Side-chain replacements in a nanobody against a bacterial DUF924 protein

The starting design is a 113-residue nanobody (VHH), and its target is a bacterial DUF924 domain-containing protein. The calculation cannot settle how this nanobody sits on the target, so none of its initial contacts can be trusted.

Target sequence: MTYQDILDFWFMGLDPDQHSPSKEQMGKWFRGGPELDQILRDDYSGTLEKAKSGELDAWAQTPEGLGALIIVLDQFPRNIFRGKPEAFSYDPIALKWAKHGIQNGFSLKVHPLLTTFMYLPLEHSESLEDQELCVKLMRELCEKANPDARETYEGFVDYAVKHHEIIAEFGRFPHRNHILGRENTPAETEFLKRDDVHFGQKVSTSR

Starting design: QVQLQESGGGLVQPGGSLRLSCAASGTISRIFLMGWYRQAPGKERELVASIFSFGITFYAESVEGRFTISRDNVKNTLYLQMNSLKPEDTAMYYCRDVFGSSWGQGTQVTVSS

Here is the predicted structure of the unmutated complex.
């Protein structure tokens, strides 16, 4: 398994001249489904454990390799462990690598769609400071975007702003509380009654 | 948080058509993924159509080829054009930010012979 294999799988081809994501890419990334979850479970669980153990740290020596490592650590658990605490347990490692790529400039040396995924560990963080940095970076990416893709990157900004608003209000993601065995505050209970915001990690209502 | 109001439901015969509207409050076109959901009596809500802010659309298999989701950024409105309606399309229809969680009152669609 090479980091190029991860990029080929996740992007299904990423042409340097491509500005906007394809319908197939957006469907894979934001709609997903049980079939994608099963493919990742069957074929990529071993790669995820190698990424966690540090066995794939050499991928971080290149901008694209770092991008692949971040996707494995940040995205694959959300499919493999959907609705389980393990979906979030790789986030600290993914966040460390995301900050590394920002600090060393690697996150801006790849296709902007890959840059977007390299920022997502910040969006998933329950730190207000990380959320503020994510919004800032997504806006900067949008400002640089090709005009043909501008609406796409505006959408990514809006998605980041929504995550930021939740952390600014509650200091954590209330939709994770049930999965993680965390008790809701009264404010979070009220929020969850009106706003079932799960970002693809919806908890089963049957216990 | 954008407020969304559904309208355009009604009683229609099988094979008929309806166009549902979803008027948005606040700043238009900032919702990353909008959708139409439906809930039939005794069933769970299901997402039947969705549209990204940049125009890419998806449909549930049960409505593909019959329903068309669209948006009008000038009018700040999401639409669901429903053609070739069947009795099994009878449900309360809701529009929503797919990643939001607030539900409006909905608009009832009843397809009966």
């Amino acid at each position: 398994m090479t980091y190029q294999d991860i990029l080929d799988f996740w992007f299904m081809g990423l042409d340097p001249d491509q500005h906007s994501p394809s319908k197939e890419q957006m469907g894979k990334w934001f709609r997903g489904g049980p079939e994608l979850d099963q493919i990742l479970r069957d074929d990529y669980s071993g790669t995820l454990e190698k990424a966690k153990s540090g066995e794939l740290d050499a991928w971080a020596q290149t901008p694209e390799g770092l991008g692949a490592l971040i996707i494995v650590l940040d995205q694959f658990p959300r499919n493999i462990f959907r609705g389980k605490p393990e979906a979030f347990s790789y986030d600290p490692i993914a966040l460390k690598w995301a900050k590394h790529g920002i600090q060393n400039g690697f996150s801006l040396k790849v296709h902007p769609l890959l840059t977007t995924f390299m920022y997502l560990p910040l969006e998933h963080s329950e730190s207000l400071e990380d959320q503020e940095l994510c919004v800032k970076l997504m806006r900067e990416l949008c400002e640089k975007a090709n005009p043909d893709a501008r609406e796409t990157y505006e959408g990514f900004v809006d998605y980041a702003v929504k995550h930021h608003e939740i952390i600014a209000e509650f200091g954590r993601f209330p939709h994770r509380n049930h999965i993680l065995g965390r008790e809701n505050t009264p404010a979070e209970t009220e929020f969850l009654k009106r706003d079932d915001v799960h970002f693809g990690q919806k908890v089963s209502t049957s216990r | 948080q954008v407020q969304l109001q559904e309208s355009g439901g009604g009683l229609v015969q099988p094979g008929g058509s309806l166009r549902l509207s979803c008027a948005a409050s606040g700043t238009i076109s900032r919702i990353f993924l909008m959708g139409w959901y439906r809930q039939a009596p005794g069933k769970e809500r299901e997402l039947v159509a969705s549209i990204f802010s940049f125009g890419i659309t998806f449909y549930a298999e049960s409505v593909e080829g019959r329903f068309t989701i669209s948006r009008d950024n000038v009018k700040n409105t999401l639409y669901l054009q429903m053609n070739s309606l069947k009795p099994e399309d009878t449900a309360m229809y809701y529009c929503r930010d797919v990643f939001g969680s607030s539900w409006g009152q909905g608009t009832q669609v009843t397809v009966s012979s």

Every structure and binding outcome here comes from computation, not from experiment. Residues are numbered sequentially along each chain, without an antibody numbering scheme. Each trial makes one replacement in the best design so far and is compared with that design.

1. F99->Y adds a hydroxyl to an aromatic ring in the binder's CDR3, where the phenylalanine has no dependable target partner. The replacement is predicted to impair binding and is dropped. The pose remains uncertain, so a cost for the added polarity is only a possibility.

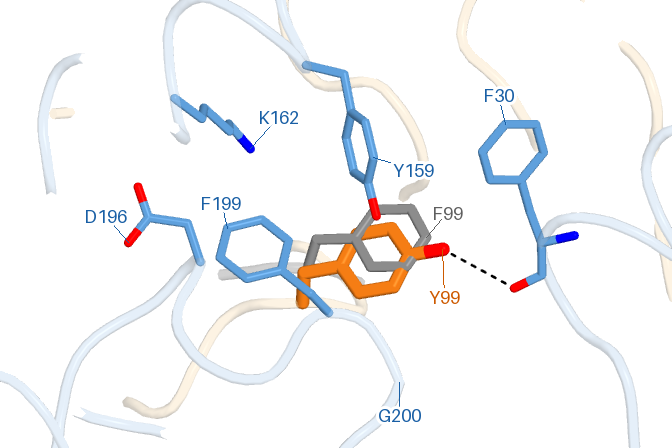
F99->Y near target F30, Y159 and K162, with the old side chain gray, the new one orange and target residues blue. These views use one predicted model apiece and draw its polar contacts as dashes; the description keeps to bonds found in a majority of the models.

2. F32->L exchanges a flat CDR1 ring, whose contacts are unknown, for a smaller, branched side chain. Predicted affinity decreases, and F32 stays. The variant has no reliable placement either. Since both residues are hydrophobic, size or shape may matter here.

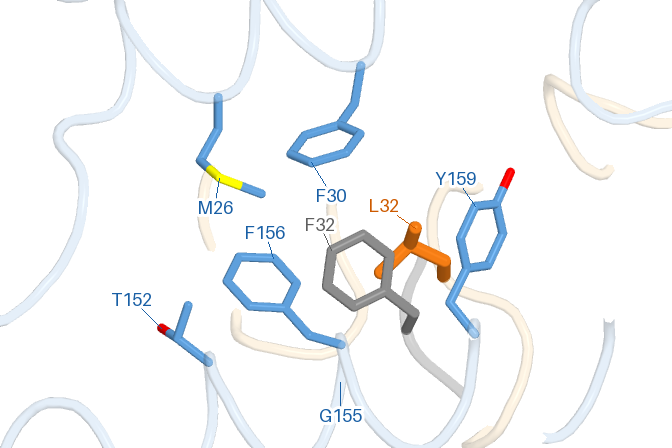
F32->L with target M26, F30, F156 and Y159.

3. F54->L makes the same exchange in CDR2, again at a residue without established contacts. It is disfavored by the calculation and set aside. Leucine offers less surface for packing, but there is no trustworthy pose to confirm that explanation.

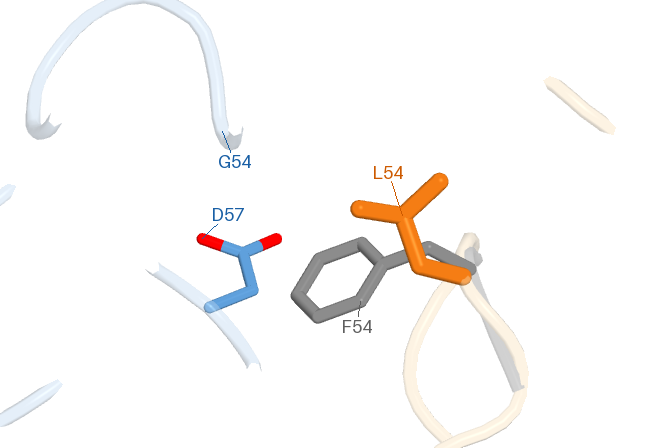
F54->L beside the target's G54 and D57, with the old binder laid onto the new pose.

4. I56->G removes the side chain of a CDR2 isoleucine whose partners are unresolved. This is predicted to diminish binding, so I56 is retained. The complex is still poorly defined. Glycine may loosen the backbone, or the hydrophobic side chain may be missed.

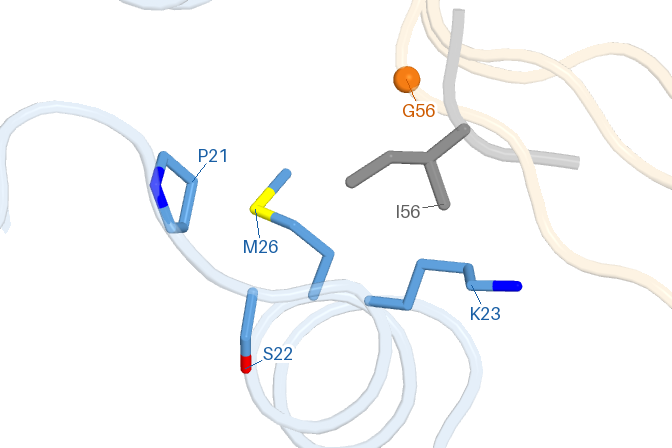
I56->G with target P21, S22, K23 and M26.

5. T57->I turns a polar CDR2 residue with no assignable contacts into a hydrophobic one. Predicted affinity is about the same, and the replacement is not adopted. No firm pose emerges, though the result suggests that the threonine hydroxyl contributes little in this design.

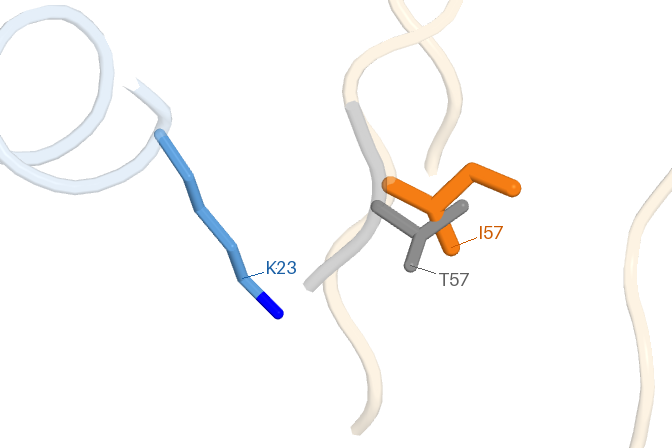
T57->I beside target K23.

6. S50->R puts a long, positively charged side chain in place of a small CDR2 serine, which has no known partner. The calculation disfavors it, and serine remains. Arginine's bulk or charge could be responsible, but its contacts are too uncertain to tell.

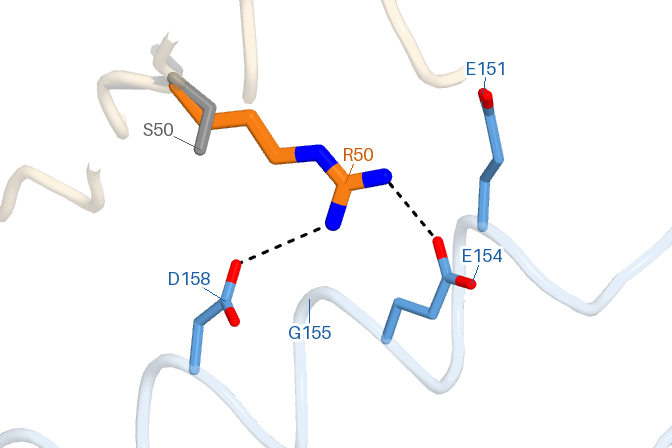
S50->R with target E151, E154 and D158, the old binder overlaid on the new pose.

7. F58->I trades a CDR2 ring with undetermined contacts for a branched aliphatic group. Predicted binding is essentially unchanged, so F58 is kept. Because neither design docks convincingly, the tie says little about what the ring could do in a well-formed interface.

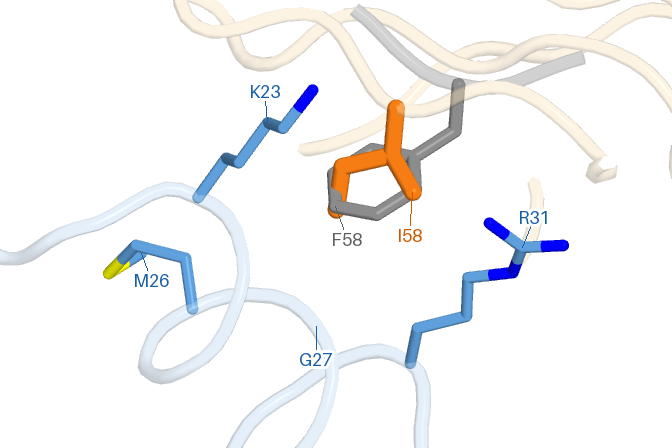
F58->I with target K23, M26, G27 and R31.

8. F99->E replaces the CDR3 phenylalanine, still without defined partners, with an acid. Predicted affinity decreases, and the variant is discarded. Its placement is unresolved as well. Tyrosine and glutamate are both more polar than phenylalanine, which hints at a preference for a nonpolar side chain.

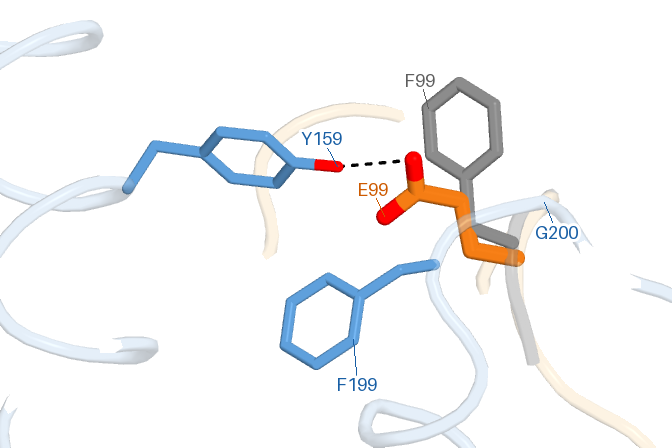
F99->E near target Y159, F199 and G200, with the old binder superimposed on the new pose.

9. D97->N removes a negative charge from CDR3 while roughly preserving shape. What the aspartate touches cannot be specified. The replacement is predicted to impair binding, and D97 stays. The charge may be useful, although neither model reliably identifies a partner for it.

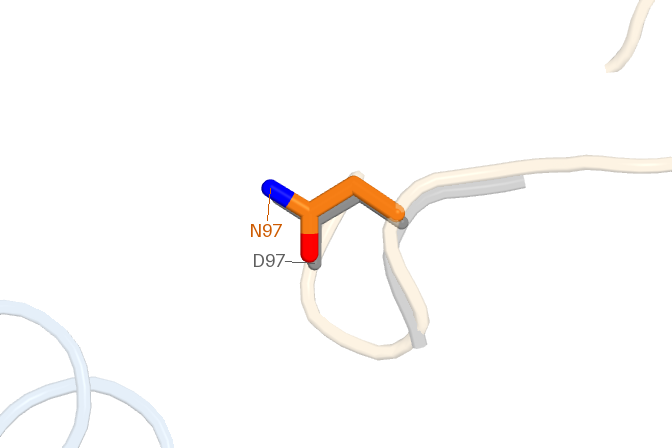
D97->N with the old binder laid onto the new pose and no target residue close enough to draw.

10. S50->G strips the side chain from the CDR2 serine, whose surroundings on the target remain unclear. The calculation rates the two designs about equally, and serine is kept. The pose is still in doubt. Taken with S50->R, this suggests that the position tolerates a small residue more readily than a large, positive one.

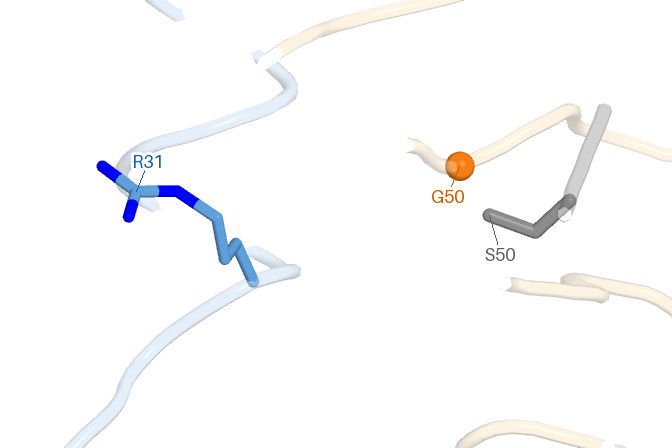
S50->G beside target R31.

11. S101->D adds a negative charge to CDR3 at a serine with no established contact. It is predicted to diminish binding, leaving the starting design as the best design so far. No dependable contacts explain this result.

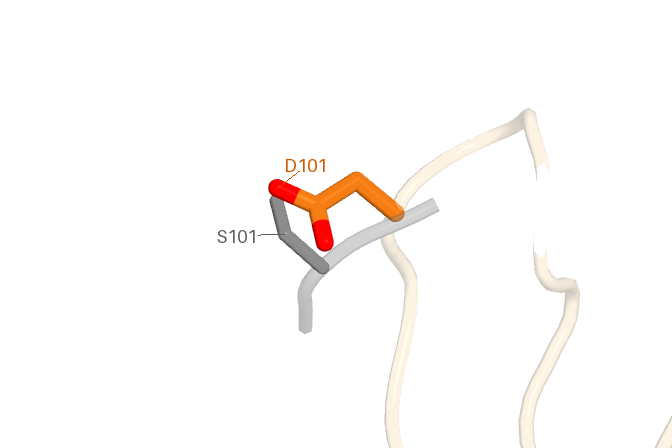
S101->D with the old binder overlaid on the new pose and no target residue near enough to show.

12. R30->G removes a long, positive side chain from the binder's CDR1, where the arginine has no identifiable partner. The replacement is predicted to improve binding greatly and is carried forward. The nanobody now takes a well-defined pose, in which G30 only grazes E154, G155 and D158 on a target helix. Such light contact is unlikely to supply the gain directly. More plausibly, losing the bulk or freeing the backbone lets CDR1 settle against the helix. Nearby acids might seem to invite arginine, but opposite charges help only when the geometry fits.

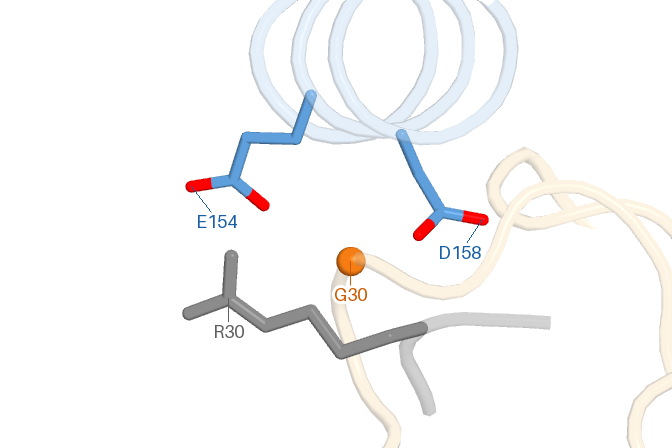
R30->G with target E154 and D158.

13. F32->L is now made in the design carrying G30. Here the binder's F32 rests against target F30, G155, F156 and Y159, and its backbone forms a hydrogen bond to target D158. Predicted affinity decreases sharply, so F32 is retained. With leucine, the nanobody no longer has a reliable pose. A broad ring probably fills this largely aromatic patch in a way leucine cannot, which also fits the result of trial 2.

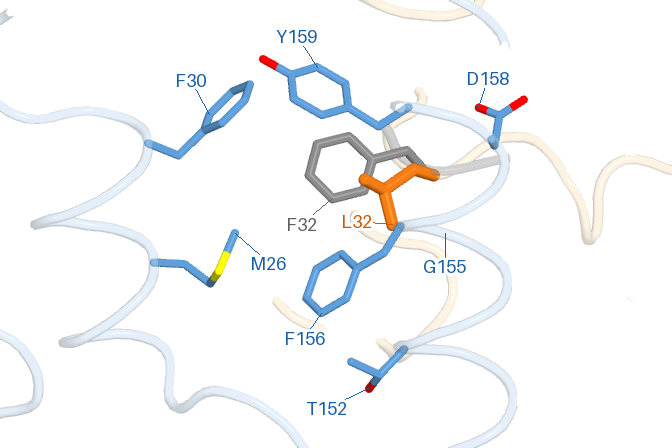
F32->L with target F30, G155, F156, D158 and Y159, the variant laid onto the earlier design's pose.

14. L33->E puts an acid in place of a CDR1 leucine that lies against target F30. It is predicted to boost binding and joins G30 in the best design so far. E33 forms a salt bridge with target R31, and the pose shifts: binder S50 gains a hydrogen bond to the same arginine, while binder I56 loses contact with target S22. Giving R31 these polar partners appears to outweigh the lost packing, although the salt bridge's share cannot be separated from that of the shift.

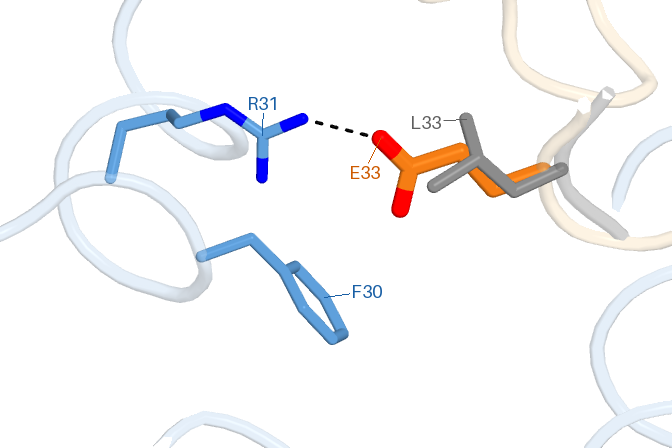
L33->E with target F30 and R31.

15. I56->P introduces proline into CDR2, where the isoleucine leans on target K23. The calculation disfavors it, and I56 stays. Proline still touches K23, while binder F32 gains contact with target M26 and binder F54 with target E151, so the contacts do not explain the loss. Proline restricts the backbone and glycine loosens it. As both fare worse here, isoleucine may better support the local conformation.

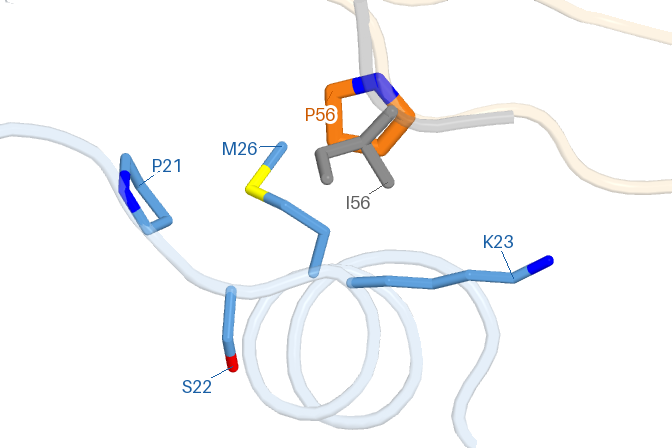
I56->P with target P21, S22, K23 and M26.

The best design overall comes from trial 14 and carries R30->G and L33->E. Its predicted binding is far better than that of the starting design, and its interface is modelled with confidence.

Final design: QVQLQESGGGLVQPGGSLRLSCAASGTISGIFEMGWYRQAPGKERELVASIFSFGITFYAESVEGRFTISRDNVKNTLYLQMNSLKPEDTAMYYCRDVFGSSWGQGTQVTVSS

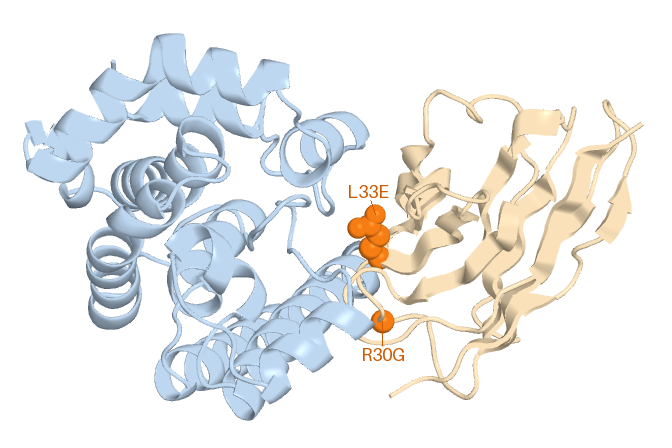
The final complex, with the target pale blue, the binder pale orange and the replacements R30->G and L33->E marked by orange spheres.

The predictions favor a binder that brings aromatic side chains to this largely helical site. Binder F32 sits against target F30, G155, F156, D158 and Y159. In CDR2, F52 covers target M26 and F30, F54 meets target P21, M26 and T152, and F58 lies along target K23, M26, G27 and R31. In CDR3, F99 rests on target Y159 and K162. The case for a ring is strongest at position 32. F52 is untested, and F58->I makes little difference in a design lacking a settled pose.

Around these rings, the predictions favor complementary polar groups. An acid at binder position 33 and the small S50 both engage target R31. Binder R96 pairs with target D195, and binder D97 with target K162, despite lying near the like charge of target D158. Hydrogen bonds also link the binder's backbone at F32 and T57 to target D158 and K23 respectively, and binder S53 to the backbone of target E151.

Finally, the predictions favor glycine over arginine at binder position 30, and isoleucine over proline or glycine at 56. They argue most clearly against leucine at 32. On the weaker evidence of uncertain poses, they also disfavor leucine at 54, arginine at 50, asparagine at 97, tyrosine or glutamate at 99, and aspartate at 101.